Client: How does a nanobody grip a surface where aromatic and aliphatic side chains lie among lysines, small polar groups and exposed backbone? My target is a dinitrogenase iron-molybdenum cofactor biosynthesis domain-containing protein from Dysgonomonas.

Target: MIKTIAIITDKGTPGKEIKENMQVNVFRLENDKVSGYESIKLRSSDTGSFSKLLKIKEISLIYIDSMGNELKRLLQILGIHVKCKEEWEGDEFIRKFVFNI

Starting nanobody: EVQLLESGGGEVQPGGSLRLSCAASGFTVSSYVMSWYRQAPGKQREWVSTIVLKGIDIYAESVKGRFTISRDNAKNTLYLQMSSLRAEDTAVYYCAKAPRDVYFPFINDDDLDYWGQGTLVTVKP

Consultant: It has to cover the greasy patches without stranding polar groups away from water. Every structure and outcome here reflects a prediction model's reading of the interface, rather than a measurement.

Client: What does F104N do, in the binder's CDR3?

Consultant: It comes out far behind the start in the prediction. Phenylalanine rests against target N25, F27 and F97, whereas the asparagine variant cannot be placed reliably. A small amide is probably a poor partner for those aromatic rings.

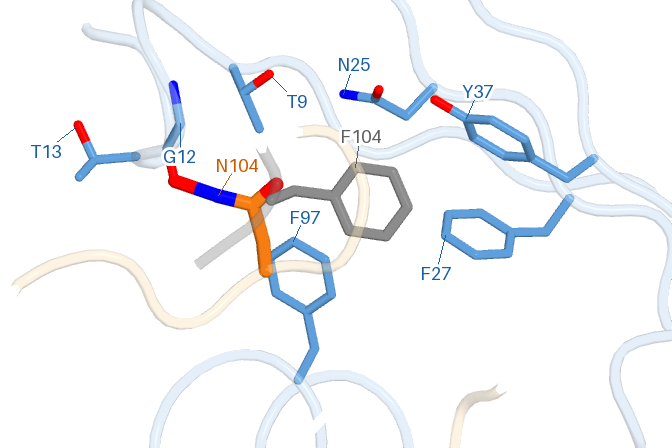
F104N near target N25, F27 and F97, with the old side chain gray, the new one orange and target residues blue. These views use one predicted model apiece and draw its polar contacts as dashes; the text goes by what most predictions agree on, which may be fewer bonds.

Client: And K54R, in CDR2?

Consultant: The score is about level, so the start remains the current lead. Like lysine, arginine touches target K96. It adds hydrogen bonds to the backbone of target R95 and V98, but repulsion from nearby R95 may cancel that gain.

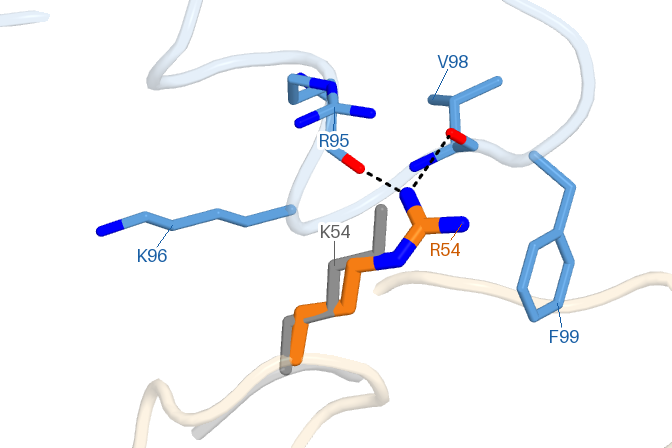
K54R beside target R95, K96 and V98.

Client: What about an acid in CDR3, F104E?

Consultant: Predicted binding is far weaker. The ring's contacts give way to an uncertain docking, plausibly because a charge is costly to bury beside target F27 and F97.

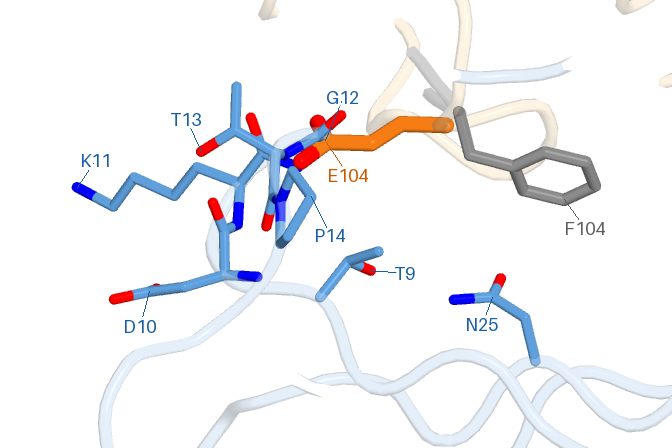
F104E, overlaid on the earlier design's pose, near target T9, G12 and N25.

Client: And a larger aromatic, F104W?

Consultant: That is far inferior by the score, with no dependable placement. Tryptophan keeps the aromatic character, so I suspect it is too bulky for the space phenylalanine fills.

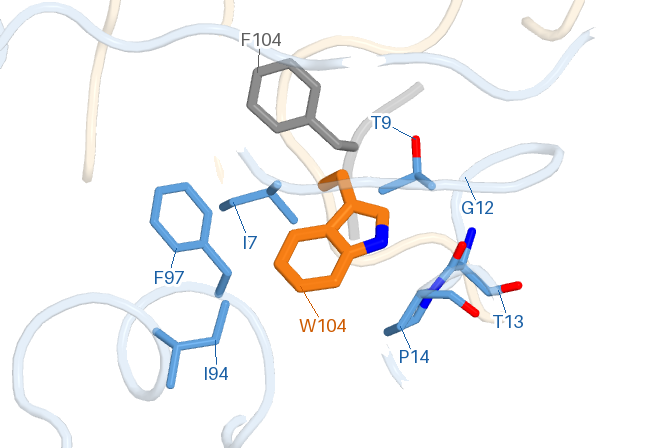
F104W among target I7, P14, I94 and F97.

Client: How does I58V+Y103M fare, spanning CDR2 and CDR3?

Consultant: It comes out ahead in the prediction and becomes the current lead. Valine keeps isoleucine's contact with target Y37 and adds F27. Methionine retains the backbone hydrogen bond to target G12 and contacts with P14, F97 and V98, trading T13 and F99 for I7. Binder I56 also reaches target F93. A flexible chain may settle better into this nonpolar patch, though the pair doesn't separate the mutations' contributions.

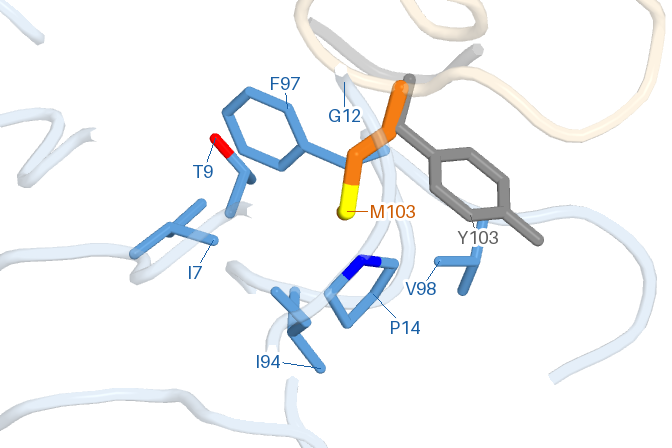
Y103M near target I7, G12, P14 and F97.

Client: Suppose that valine shrinks, with V58A?

Consultant: Predicted binding is much weaker than the current lead's. Valine meets target F27 and Y37, while alanine leaves the complex unresolved. A lone methyl is probably too short to reach those rings.

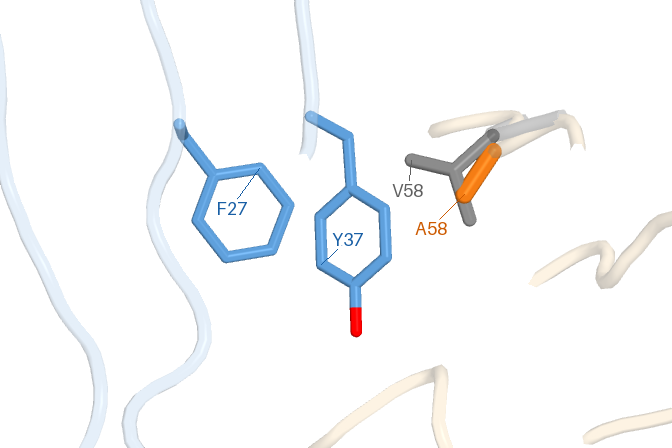
V58A, overlaid on the earlier design's pose, beside target F27 and Y37.

Client: What happens with F106L, in CDR3?

Consultant: This variant is far superior by the score and takes over as the current lead. Phenylalanine has no consistent partner in the preceding lead, but leucine lies against target K11 and G12. Binder F104 gains target G12, T13 and P14, although CDR2 loses some contacts. The smaller residue may let CDR3 seat closer to that target loop.

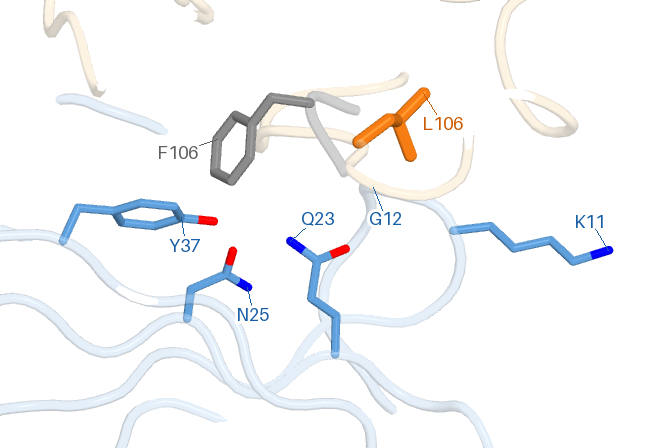
F106L near target K11, G12 and N25.

Client: And K54G+M103P?

Consultant: The pair falls far behind in the prediction, with no trustworthy pose. In the current lead, binder K54 hydrogen-bonds to the backbone of target R95, and binder M103 to that of target G12. Glycine removes a side chain and proline removes a backbone donor, so either could be responsible.

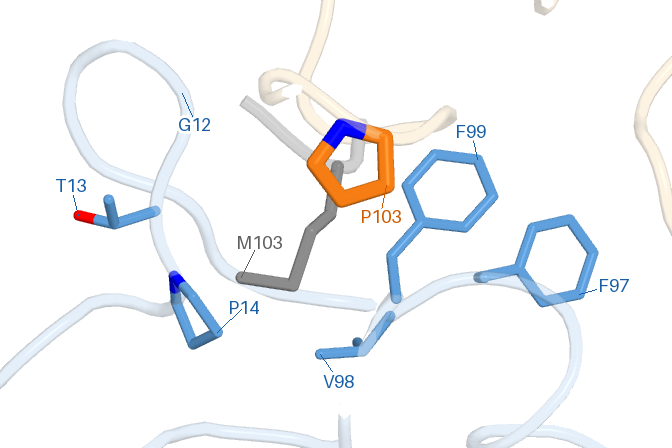
M103P beside target G12, P14 and V98.

Client: What if isoleucine returns, with V58I?

Consultant: By the score it is far inferior. Both residues touch target Y37, and binder F104 merely loses target T13, so the contacts hardly explain the drop. Taken with alanine, it suggests a narrow size preference for valine.

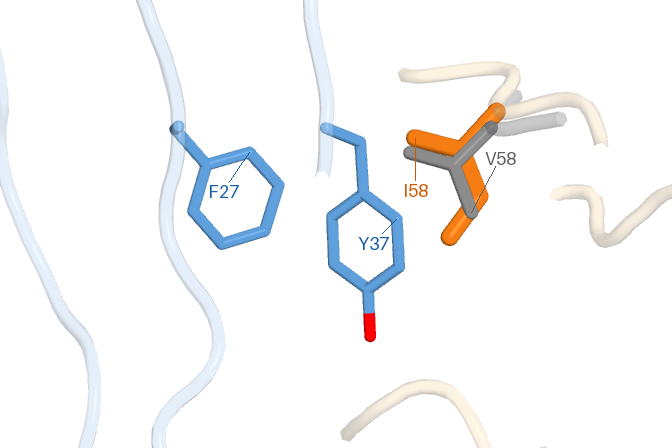
V58I beside target F27 and Y37.

Client: How about a ring in place of methionine, M103F?

Consultant: Predicted binding is far weaker. The backbone bond to target G12 and contact with V98 survive, but T13 and P14 are lost, and binder F104 loses target T13 and I94. A rigid ring may follow this surface less well.

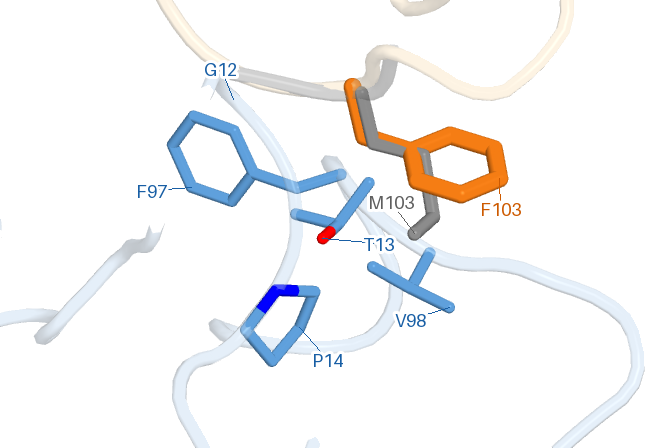
M103F near target G12, T13, P14 and V98.

Client: Further along CDR3, what does I107H+D111E do?

Consultant: It lands far behind in the prediction. Isoleucine leans on target Q23 and S39, whereas histidine only grazes S39. Glutamate meets target K11 more fully than aspartate does, but binder P105 loses its hydrogen bond to target Q23. Lost packing is a plausible cause, though neither mutation is isolated.

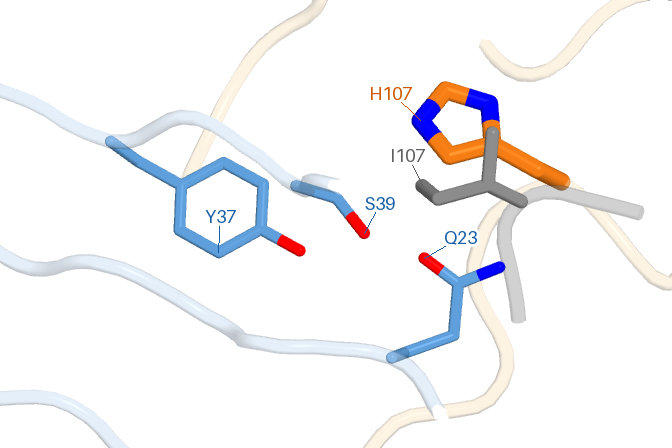
I107H near target Q23, Y37 and S39.

Client: And removing a side chain, with L106G?

Consultant: Predicted binding is about unchanged, and the current lead keeps leucine. Glycine gives up target K11 and G12 and just brushes N25 and Y37. Binder F104 loses contacts while CDR2 gains some. Perhaps F106L helps more by removing phenylalanine than by adding leucine's contacts.

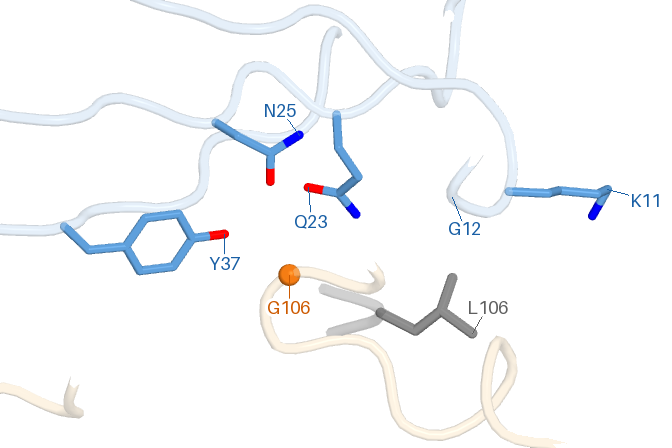
L106G among target K11, G12, N25 and Y37.

Client: What about I107G+D111T?

Consultant: That variant is much inferior by the score. Glycine keeps only a trace of isoleucine's contact with target Q23, while threonine sits closer against target K11. The binder shifts, and its F104 leaves target I7 and T9. Isoleucine may brace the loop, but again two mutations share the result.

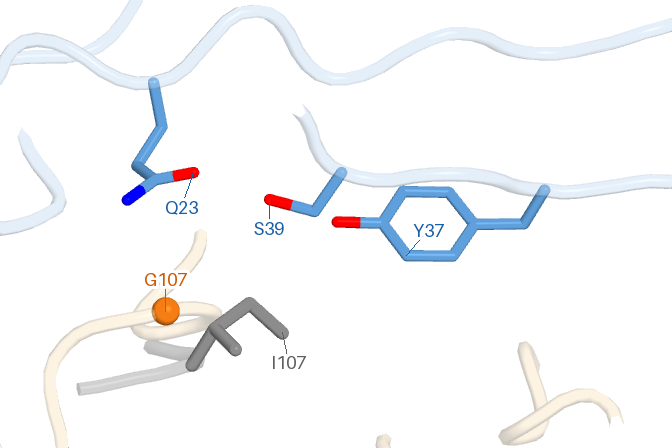
I107G near target Q23, Y37 and S39.

Client: How does K54I+V58L do, both in CDR2?

Consultant: It trails far behind in the prediction. Isoleucine cannot make lysine's hydrogen bond to the target R95 backbone and scarcely reaches K96. Leucine touches target F27 as well as Y37, yet binder F104 loses target G12, T13 and I94. The missing bond, the extra bulk at binder position 58, or both could matter.

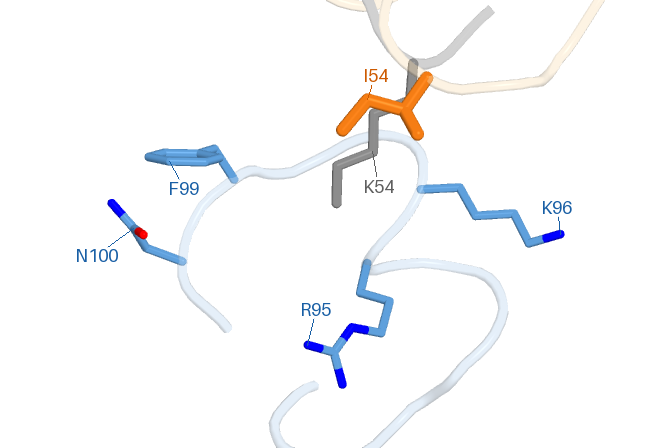
K54I beside target R95, K96 and F99.

Client: And F104V?

Consultant: Predicted binding is stronger, making this the current lead. Phenylalanine spreads across a patch including target I7, P14, I94 and F97 and forms a backbone bond with G12. Valine touches just target T9, G12 and N25, while binder L53 gains target F97 and V98. A compact nonpolar residue may give its neighbors room without the burial cost of asparagine or glutamate.

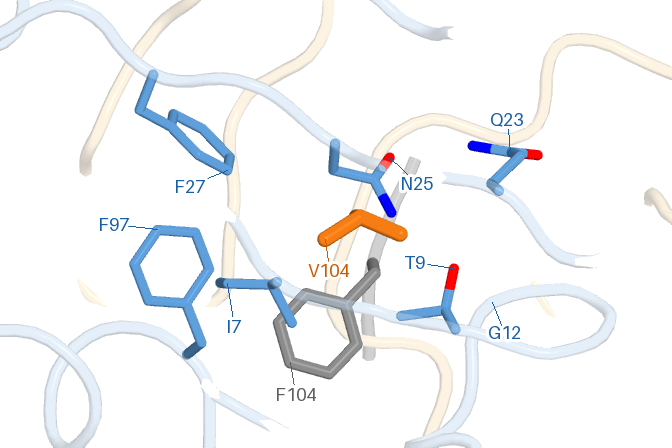
F104V near target T9, G12 and N25.

Client: What does S31T+V104H do, bringing in CDR1?

Consultant: It is far inferior by the score. Serine's contact with target F99 and valine's with T9, G12 and N25 give way to an unreliable arrangement. Histidine would fit the pattern of polar residues faring poorly at binder position 104, but threonine's share is unknown.

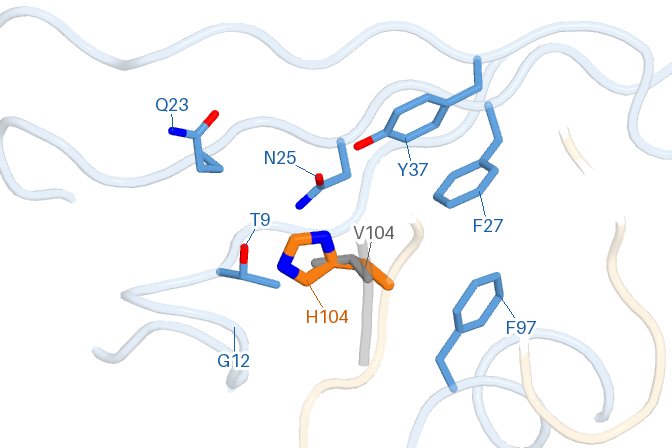
V104H among target T9, G12, N25 and F27.

Client: And S31L alone?

Consultant: It roughly ties in the prediction, so serine stays. Either residue touches target F99, and binder L53 loses target F97. Extra nonpolar bulk seems to offer little here.

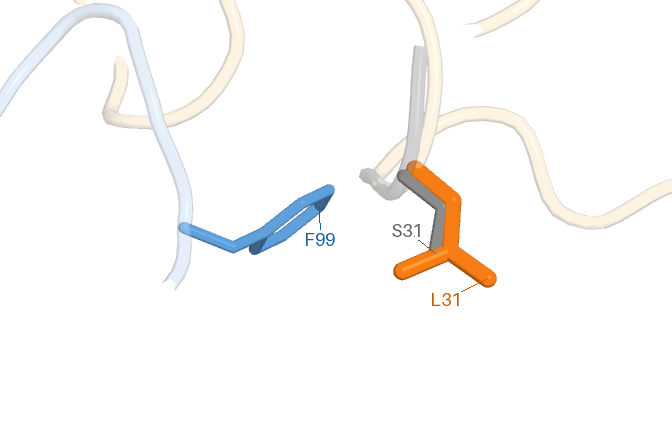
S31L beside target F99.

Client: Which design is best overall?

Consultant: The one carrying I58V+Y103M+F104V+F106L. Its predicted binding is far stronger than the start's, and its interface is modelled with confidence.

Final nanobody: EVQLLESGGGEVQPGGSLRLSCAASGFTVSSYVMSWYRQAPGKQREWVSTIVLKGIDVYAESVKGRFTISRDNAKNTLYLQMSSLRAEDTAVYYCAKAPRDVMVPLINDDDLDYWGQGTLVTVKP

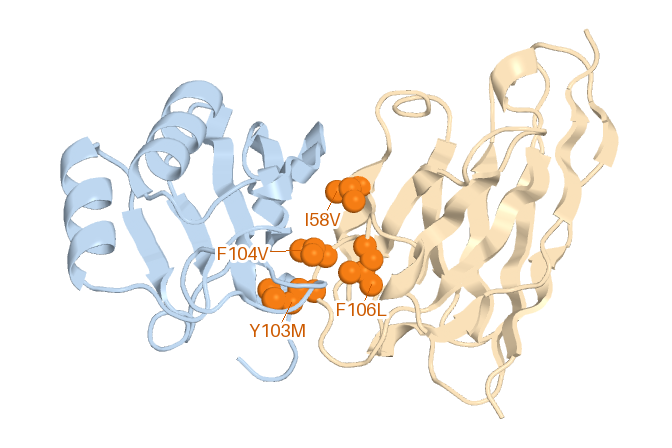
The final complex, with the target pale blue, the binder pale orange and side chains that differ from the start as orange spheres.

Client: So what does this target want from a binder?

Consultant: The predictions favor closely sized nonpolar side chains, supported by hydrogen bonds to the target's backbone. In CDR3, that means flexible M103 against target I7, P14, W88, I94, F97 and V98, with its backbone bonded to G12, and compact V104 alongside. Binder I107, against target S39, looks worth keeping, though that evidence comes from paired mutations.

In CDR2, they favor V58 against target F27 and Y37, and lysine or arginine at binder position 54 to reach the target R95 backbone. Binder V52, L53 and I56 cover target F97, but no variant probes them. Binder position 31 accepts serine or leucine, and 106 leucine or glycine.

The predictions argue against polar, charged or oversized residues at binder position 104, phenylalanine at 103 or 106, and either shrinking or enlarging the valine at 58.